Target, a bacterial phosphocarrier protein: MLEQDIVVSNRLGLHARASAKLVQLVSRFKSGVWLLNKGREVNAQSIMGVMMLAAGMGTSLTVRADGPDEVDALAAVIDLFNRKFDEGA

Starting nanobody, numbered sequentially along the chain: QLQLQESGPGLVKPSETLSLTCTVSGGSVTESGYYYGWIRQPPGKGLEWIGHIEYGEKPIYEPSLENRVTISVDTSKNQFSLKLSSVTAADTAVYYCARAGYGSDGEHRGQGTLVTVSS

Structure prediction before any mutation:
């Protein structure tokens, strides 16, 4: 089980399109992935769950990955956030 | 056990309104901390979030659909519904109703129902 903190850096935050990209990415790994914010935890495989966070630009999140490929899963998720979901801004 | 079941017509004509109902059993649509909503998957594409509602709050919709979509709750039947107006072939998809909450439970989703928009 691995955890890492990140800050949402894309302008629109975890809006529907970004959330769909996250869910699709996470679904390719065998590990579970969760997003945590202020004591709220959602499964990153759930697009409904991710949308419930309503995480805007500047929001701090903890990403948790747990499973056989947890290192690769965590790295991929962090990379997607750092690339701002490929939104340019 | 929580179960969600979609119901409604599988065929809708272009320009008409797609109308689906989700029947919830093993849980309550009025239970605080849970969000009820709709997701769809067009043929050969990924999942698309349509919107969701927590009882007592305003529904939240995908912005590109906002002017065509209504999600409502019927507490007497323990159901929630989707209406999507002015449909086109692009609205053909498998539609799922779902419940999500915080914590490890994740998302509970119905079996899905194919809705085809065709004349």
């Amino acid at each position: 089980m691995l955890e890492q903190d990140i800050v949402v850096s894309n302008r629109l935050g975890l809006h529907a399109r970004a959330s769909a990209k996250l869910v699709q990415l996470v679904s390719r790994f065998k590990s579970g992935v969760w997003l945590l914010n202020k004591g709220r935890e959602v499964n990153a495989q759930s697009i409904m769950g991710v949308m419930m966070l309503a995480a805007g630009m500047g929001t701090s999140l903890t990403v948790r990955a747990d499973g056989p490929d947890e290192v690769d899963a965590l790295a991929a998720v962090i990379d997607l956030f750092n690339r701002k979901f490929d939104e340019g801004a | 056990q929580l179960q969600l079941q979609e119901s409604g017509p599988g065929l809708v004509k272009p320009s008409e309104t797609l109308s689906l109902t989700c029947t919830v059993s093993g849980g309550s649509v009025t239970e605080s901390g849970y969000y009820y909503g709709w997701i769809r998957q067009p043929p050969g594409k990924g999942l698309e979030w349509i919107g969701h509602i927590e009882y007592g709050e305003k529904p939240i919709y995908e912005p590109s659909l906002e002017n065509r979509v209504t999600i409502s709750v019927d507490t007497s039947k323990n159901q929630f519904s989707l209406k999507l107006s002015s449909v086109t072939a692009a609205d053909t998809a498998v539609y799922y109703c779902a419940r999500a909450g915080y914590g490890s439970d994740g998302e509970h989703r119905g079996q899905g129902t194919l809705v085809t928009v065709s004349s």

All structures and binding changes here are computational predictions, not measurements.

## Step 1: position 102

Think of Y to I at position 102 as a predicted downgrade to binding. In the starting template, this CDR3 tyrosine lies against target R40, V42 and M52 and hydrogen bonds to the M52 backbone. With isoleucine, the binder cannot be placed reliably. Isoleucine is hydrophobic but has neither the ring nor the hydroxyl, so hydrophobicity alone seems insufficient here. Y102 stays.

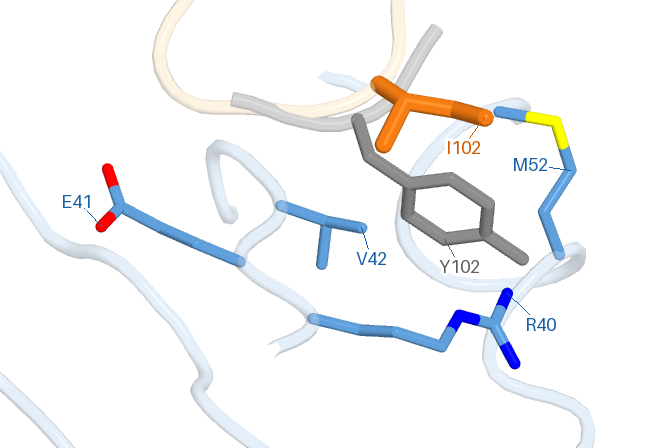
Y to I at binder position 102, with the old side chain in gray, the new one in orange, and target R40, E41, V42 and M52 in blue. Dashes in these pictures mark polar contacts in a single prediction; the text follows the consensus of the predictions, so the two can differ.

## Step 2: positions 36 and 107

Combining Y to H at position 36 with E to F at position 107 greatly weakens predicted binding. Binder Y36, in CDR1, only grazes target M48, while E107, in CDR3, hydrogen bonds to target S46 and rests against S46 and M48. The variant has no dependable pose. Phenylalanine cannot supply that hydrogen bond, a plausible cost, but either substitution could contribute. Neither is kept.

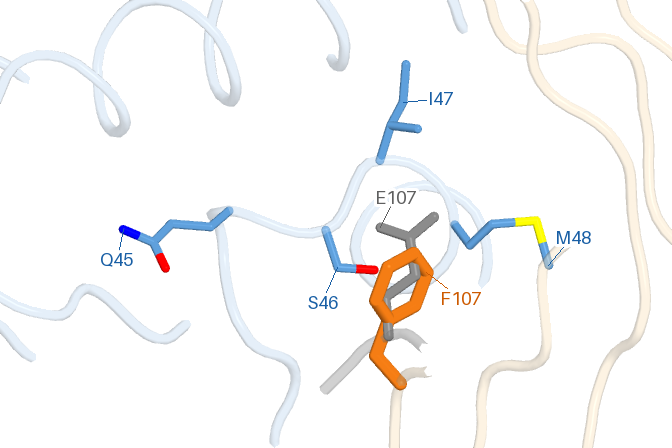
E to F at binder position 107, overlaid on the template's pose, with target Q45, S46, I47 and M48.

## Step 3: position 102

The variant with Y to E at position 102 is expected to bind less strongly. Its placement is uncertain. Glutamate might seem a natural partner for target R40, but it probably makes a poor replacement for a ring lying against nonpolar V42 and M52. The template is unchanged.

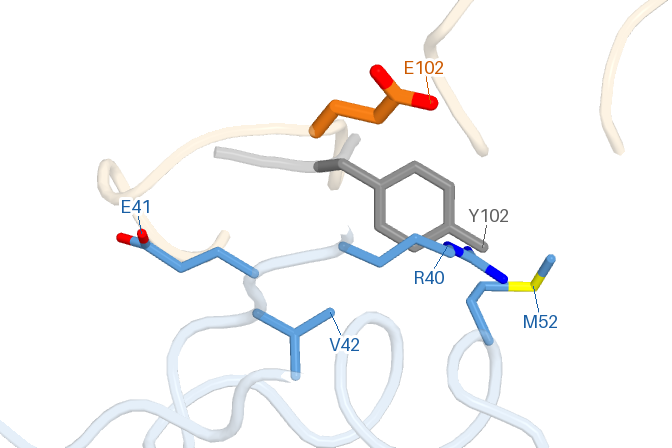
Y to E at binder position 102, beside target R40, E41, V42 and M52.

## Step 4: positions 103 and 104

G to N at position 103 with S to G at position 104 — predicted call: about the same. In the template, G103 makes a backbone-to-backbone hydrogen bond with target E41, which S104 only brushes. In the variant the roles swap: N103 brushes E41, while G104 takes over the bond and adds a backbone hydrogen bond to target W34.

Elsewhere, binder E107 gains a bond to the target M48 backbone, and binder H52 loses its packing on M48. The new glycine may compensate for the old one. The pair is not carried forward.

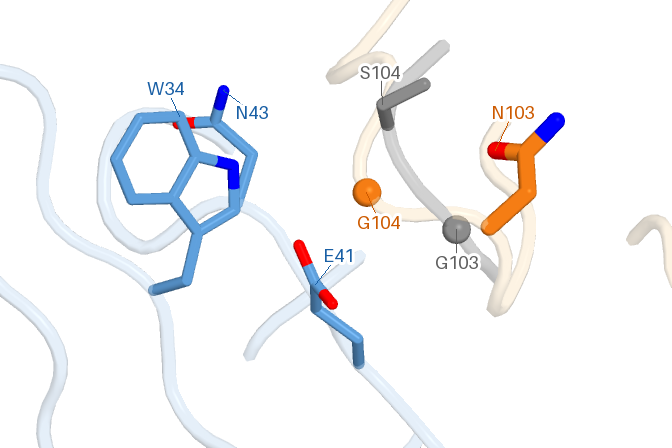
G to N at binder position 103 and S to G at 104, with target W34, E41 and N43.

## Step 5: positions 103 and 104

If you change G to Q at position 103 and S to D at position 104, predicted binding goes down. The template's backbone bond to target E41 cannot be followed in the variant, whose pose is unresolved. Neither position now offers glycine's flexibility, and aspartate may also repel E41, though the two effects cannot be separated. Both substitutions are dropped.

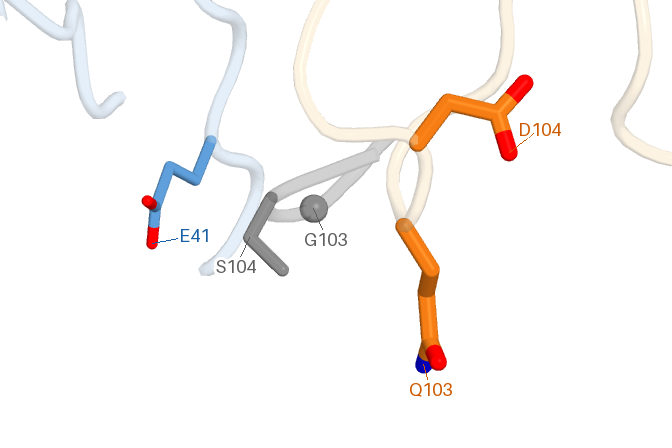
G to Q at binder position 103 and S to D at 104, near target E41.

## Step 6: position 102

Y to K at position 102 is predicted to leave the binder holding the target less tightly. No clear binding arrangement emerges. Lysine's flexible chain probably covers target V42 and M52 less well than tyrosine's flat ring, and its positive charge would sit near target R40. The template keeps Y102.

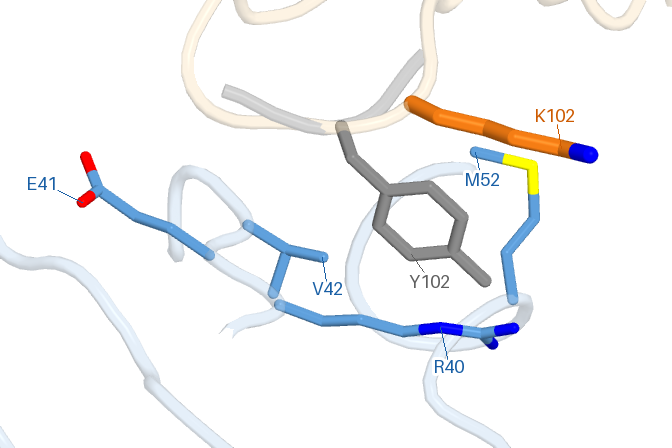
Y to K at binder position 102, with target R40, E41, V42 and M52.

## Step 7: position 107

Think of E to Y at position 107 as a downgrade to modelled binding. Glutamate hydrogen bonds to target S46, just before the helical I47 and M48, whereas the tyrosine variant cannot be positioned with confidence. The exposed backbone amides at the start of a helix often welcome a carboxylate, which may explain why a bulky neutral ring does worse despite its hydroxyl. E107 stays.

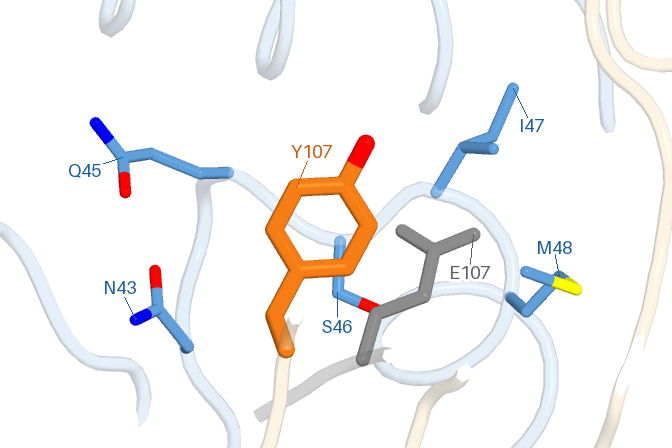
E to Y at binder position 107, with target N43, Q45, S46, I47 and M48.

## Step 8: position 103

G to K at position 103 weakens computed binding. Lysine could in principle pair with target E41, but the template's bond to that residue runs between backbones, and the variant gives no trustworthy pose. With no glycine at 104 to compensate, the loop may struggle to fit against the target strand. G103 is retained.

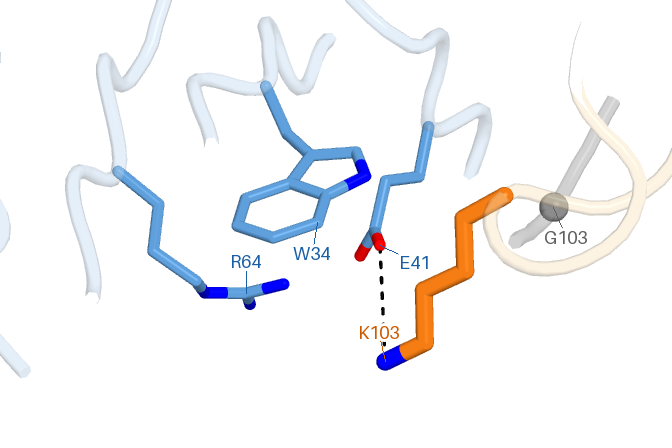
G to K at binder position 103, with target W34, E41 and R64.

## Step 9: position 102

The variant with Y to R at position 102 is predicted to bind less strongly. Arginine offers a flat group and hydrogen bond donors, yet yields no settled pose. As with the other replacements, the likely shortfall is the loss of a neutral ring that spans target R40, V42 and M52 while bonding to the M52 backbone. The template stands.

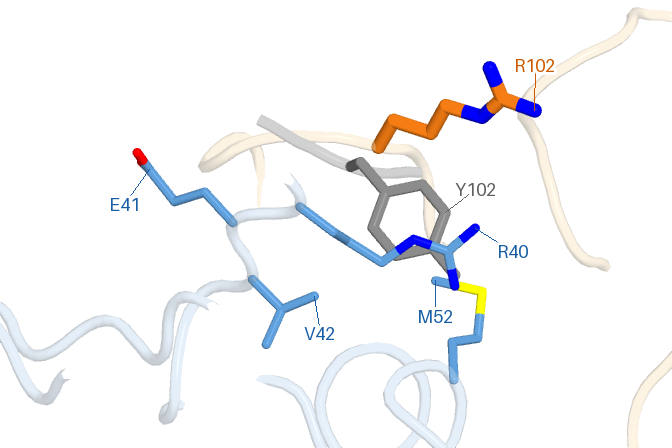
Y to R at binder position 102, next to target R40, E41, V42 and M52.

## Step 10: positions 35 and 106

Y to R at position 35 with G to K at position 106 — predicted call: better. In CDR1, R35 leans on target M52 as the tyrosine does. In CDR3, G106 skims target N43, while K106 finds no consistent partner. Binder E107 gains a hydrogen bond to the target M48 backbone, so the benefit may come from a better seated loop. Neither substitution can be credited alone, and both enter the template.

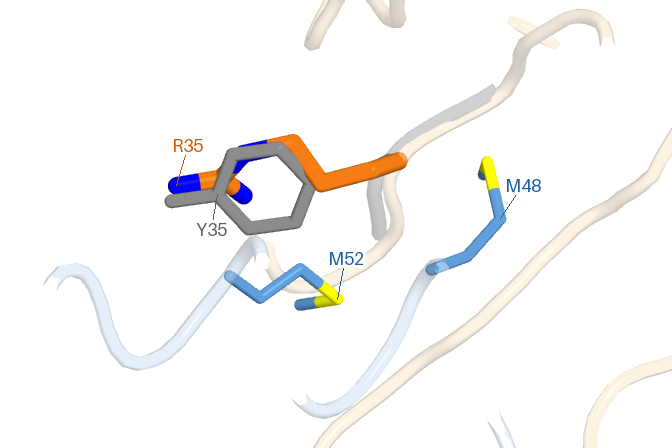
Y to R at binder position 35, with target M48 and M52.

## Step 11: position 100

If you change A to K at position 100, predicted binding goes down sharply. The template's small CDR3 alanine sits against target M48, and the lysine variant has no reliable placement. A long, charged side chain probably crowds this close, nonpolar contact. A100 stays.

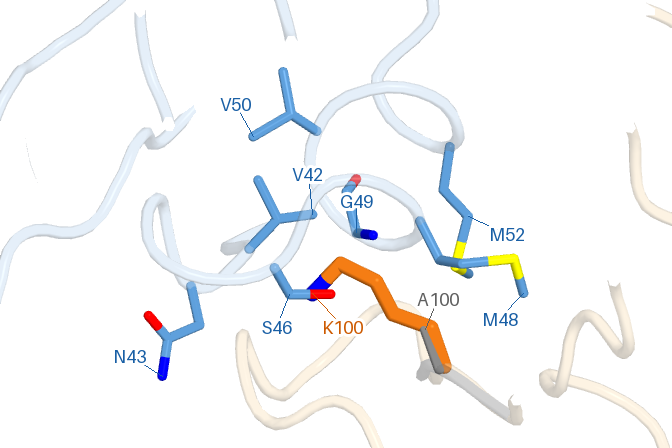
A to K at binder position 100, overlaid on the template's pose, with target residues including S46, M48, G49 and M52.

## Step 12: position 35

R to D at position 35 is expected to leave the binder holding the target far less tightly. R35 lies against target M52, while the contacts of D35 are unresolved. Tyrosine and arginine both have the reach and surface to meet a methionine, which short aspartate probably lacks. The charge reversal may also matter. The template keeps R35.

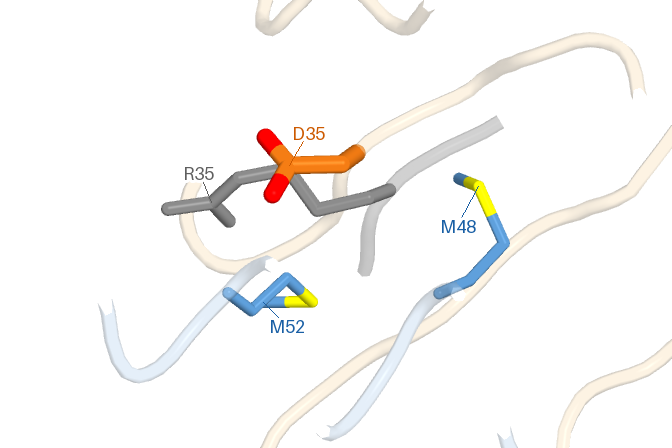
R to D at binder position 35, near target M48 and M52.

## Step 13: position 101

Think of G to R at position 101 as a large predicted upgrade to binding. Both glycine and arginine make only glancing contact with target M52. Elsewhere, binder K106 now packs against target Q45, and binder H52 loses its packing on target M51. Arginine may favor a useful CDR3 shape, but the contacts do not explain the size of the gain. R101 joins the template.

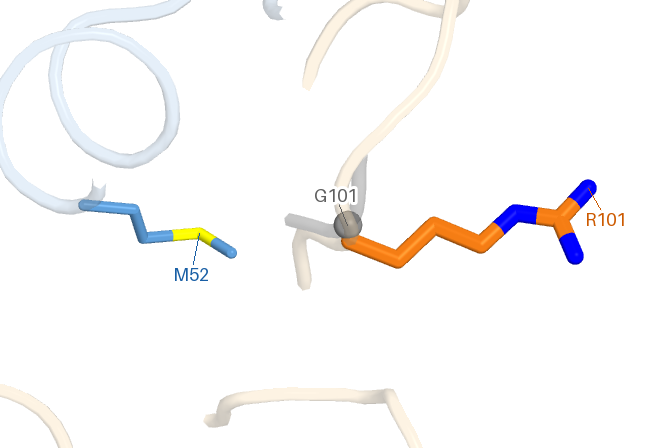
G to R at binder position 101, beside target M52.

## Step 14: position 52

H to I at position 52 severely weakens predicted binding. This framework histidine rests on target M48 and M52, and its replacement leaves the pose uncertain. Although isoleucine is more hydrophobic, its branched shape may fit these methionines less well than a flat ring. H52 stays.

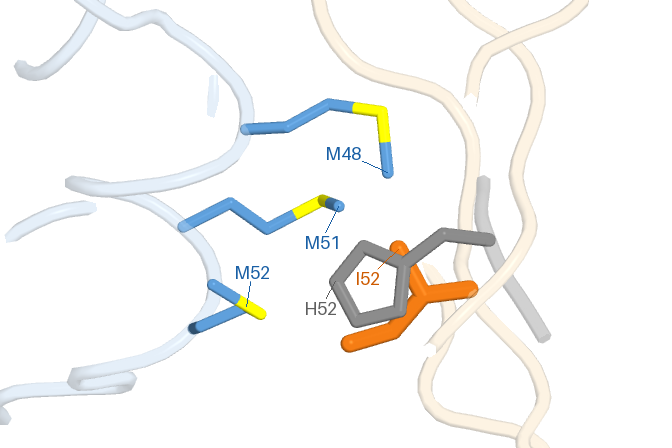
H to I at binder position 52, with target M48, M51 and M52.

## Step 15: position 104

The variant with S to P at position 104 is predicted to bind more strongly. In the current template, S104 makes backbone hydrogen bonds to target W34 and N43 and packs against W34. Proline preserves those bonds and packs against target E41 instead. Its ring restricts the backbone, plausibly holding the loop in a shape suited to the target strands. P104 is carried forward.

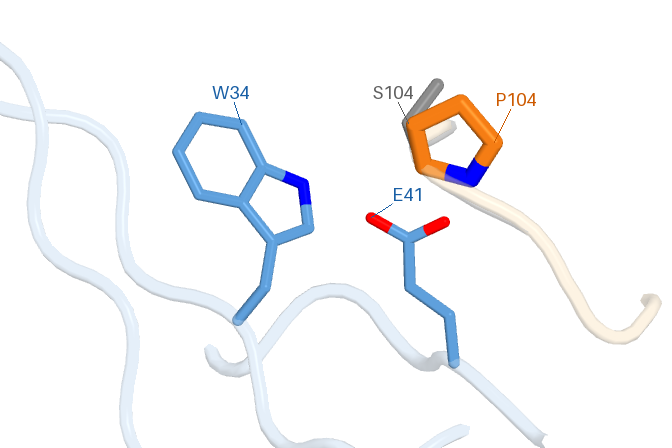
S to P at binder position 104, with target W34 and E41.

## Step 16: position 103

G to N at position 103 — predicted call: much worse. In place of glycine's backbone-to-backbone bond with target E41, asparagine hydrogen bonds to the backbone of target G39 and E41. Further along the loop, K106 loses its bond and packing with target Q45, and E107 loses its bond to the target I47 backbone.

The local bonds appear to come at the expense of the rest of CDR3. In step 4, an adjacent glycine may let the loop absorb the same substitution, whereas here the neighbor is a rigid proline, although the templates also differ elsewhere. G103 stays.

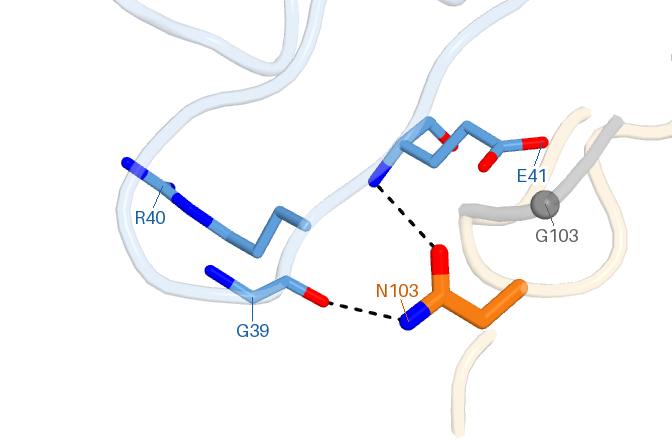
G to N at binder position 103, with target G39, R40 and E41.

## The resulting design

The best design carries Y to R at position 35, G to R at position 101, S to P at position 104 and G to K at position 106. Its predicted binding is far better than that of the start, and its interface is modelled with confidence.

Final sequence: QLQLQESGPGLVKPSETLSLTCTVSGGSVTESGYRYGWIRQPPGKGLEWIGHIEYGEKPIYEPSLENRVTISVDTSKNQFSLKLSSVTAADTAVYYCARARYGPDKEHRGQGTLVTVSS

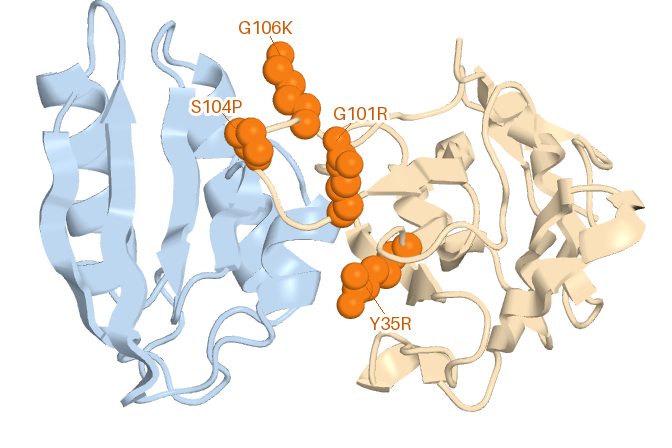
The whole final complex, with the target in pale blue, the binder in pale orange and the side chains that differ from the start as orange spheres.

## What this target wants

The predictions favor close packing over the target's helical patch of I47, M48, M51 and M52. Binder I39 and W49 provide part of this cover, though neither is varied here. The rest calls for a small residue at 100, histidine over isoleucine at 52, and a long or aromatic side chain at 35. At 102, tyrosine outperforms every replacement tried, linking target M52 to R40 and V42.

Along the target strands, the favored contacts are largely made by the binder's backbone: glycine at 103 pairs with target E41, and proline at 104 bonds to target W34 and N43. Glutamate at 107 suits target S46 and the backbone of I47 and M48. Arginine at 101 is strongly favored despite little direct contact. Lysine at 106 reaches target Q45, though its own contribution is never isolated.

The predictions argue against lysine at 100, aspartate at 35, aromatic rings at 107, and aliphatic or charged replacements at 102. They also disfavor a side chain at 103, which is tolerated only in the variant with glycine at 104.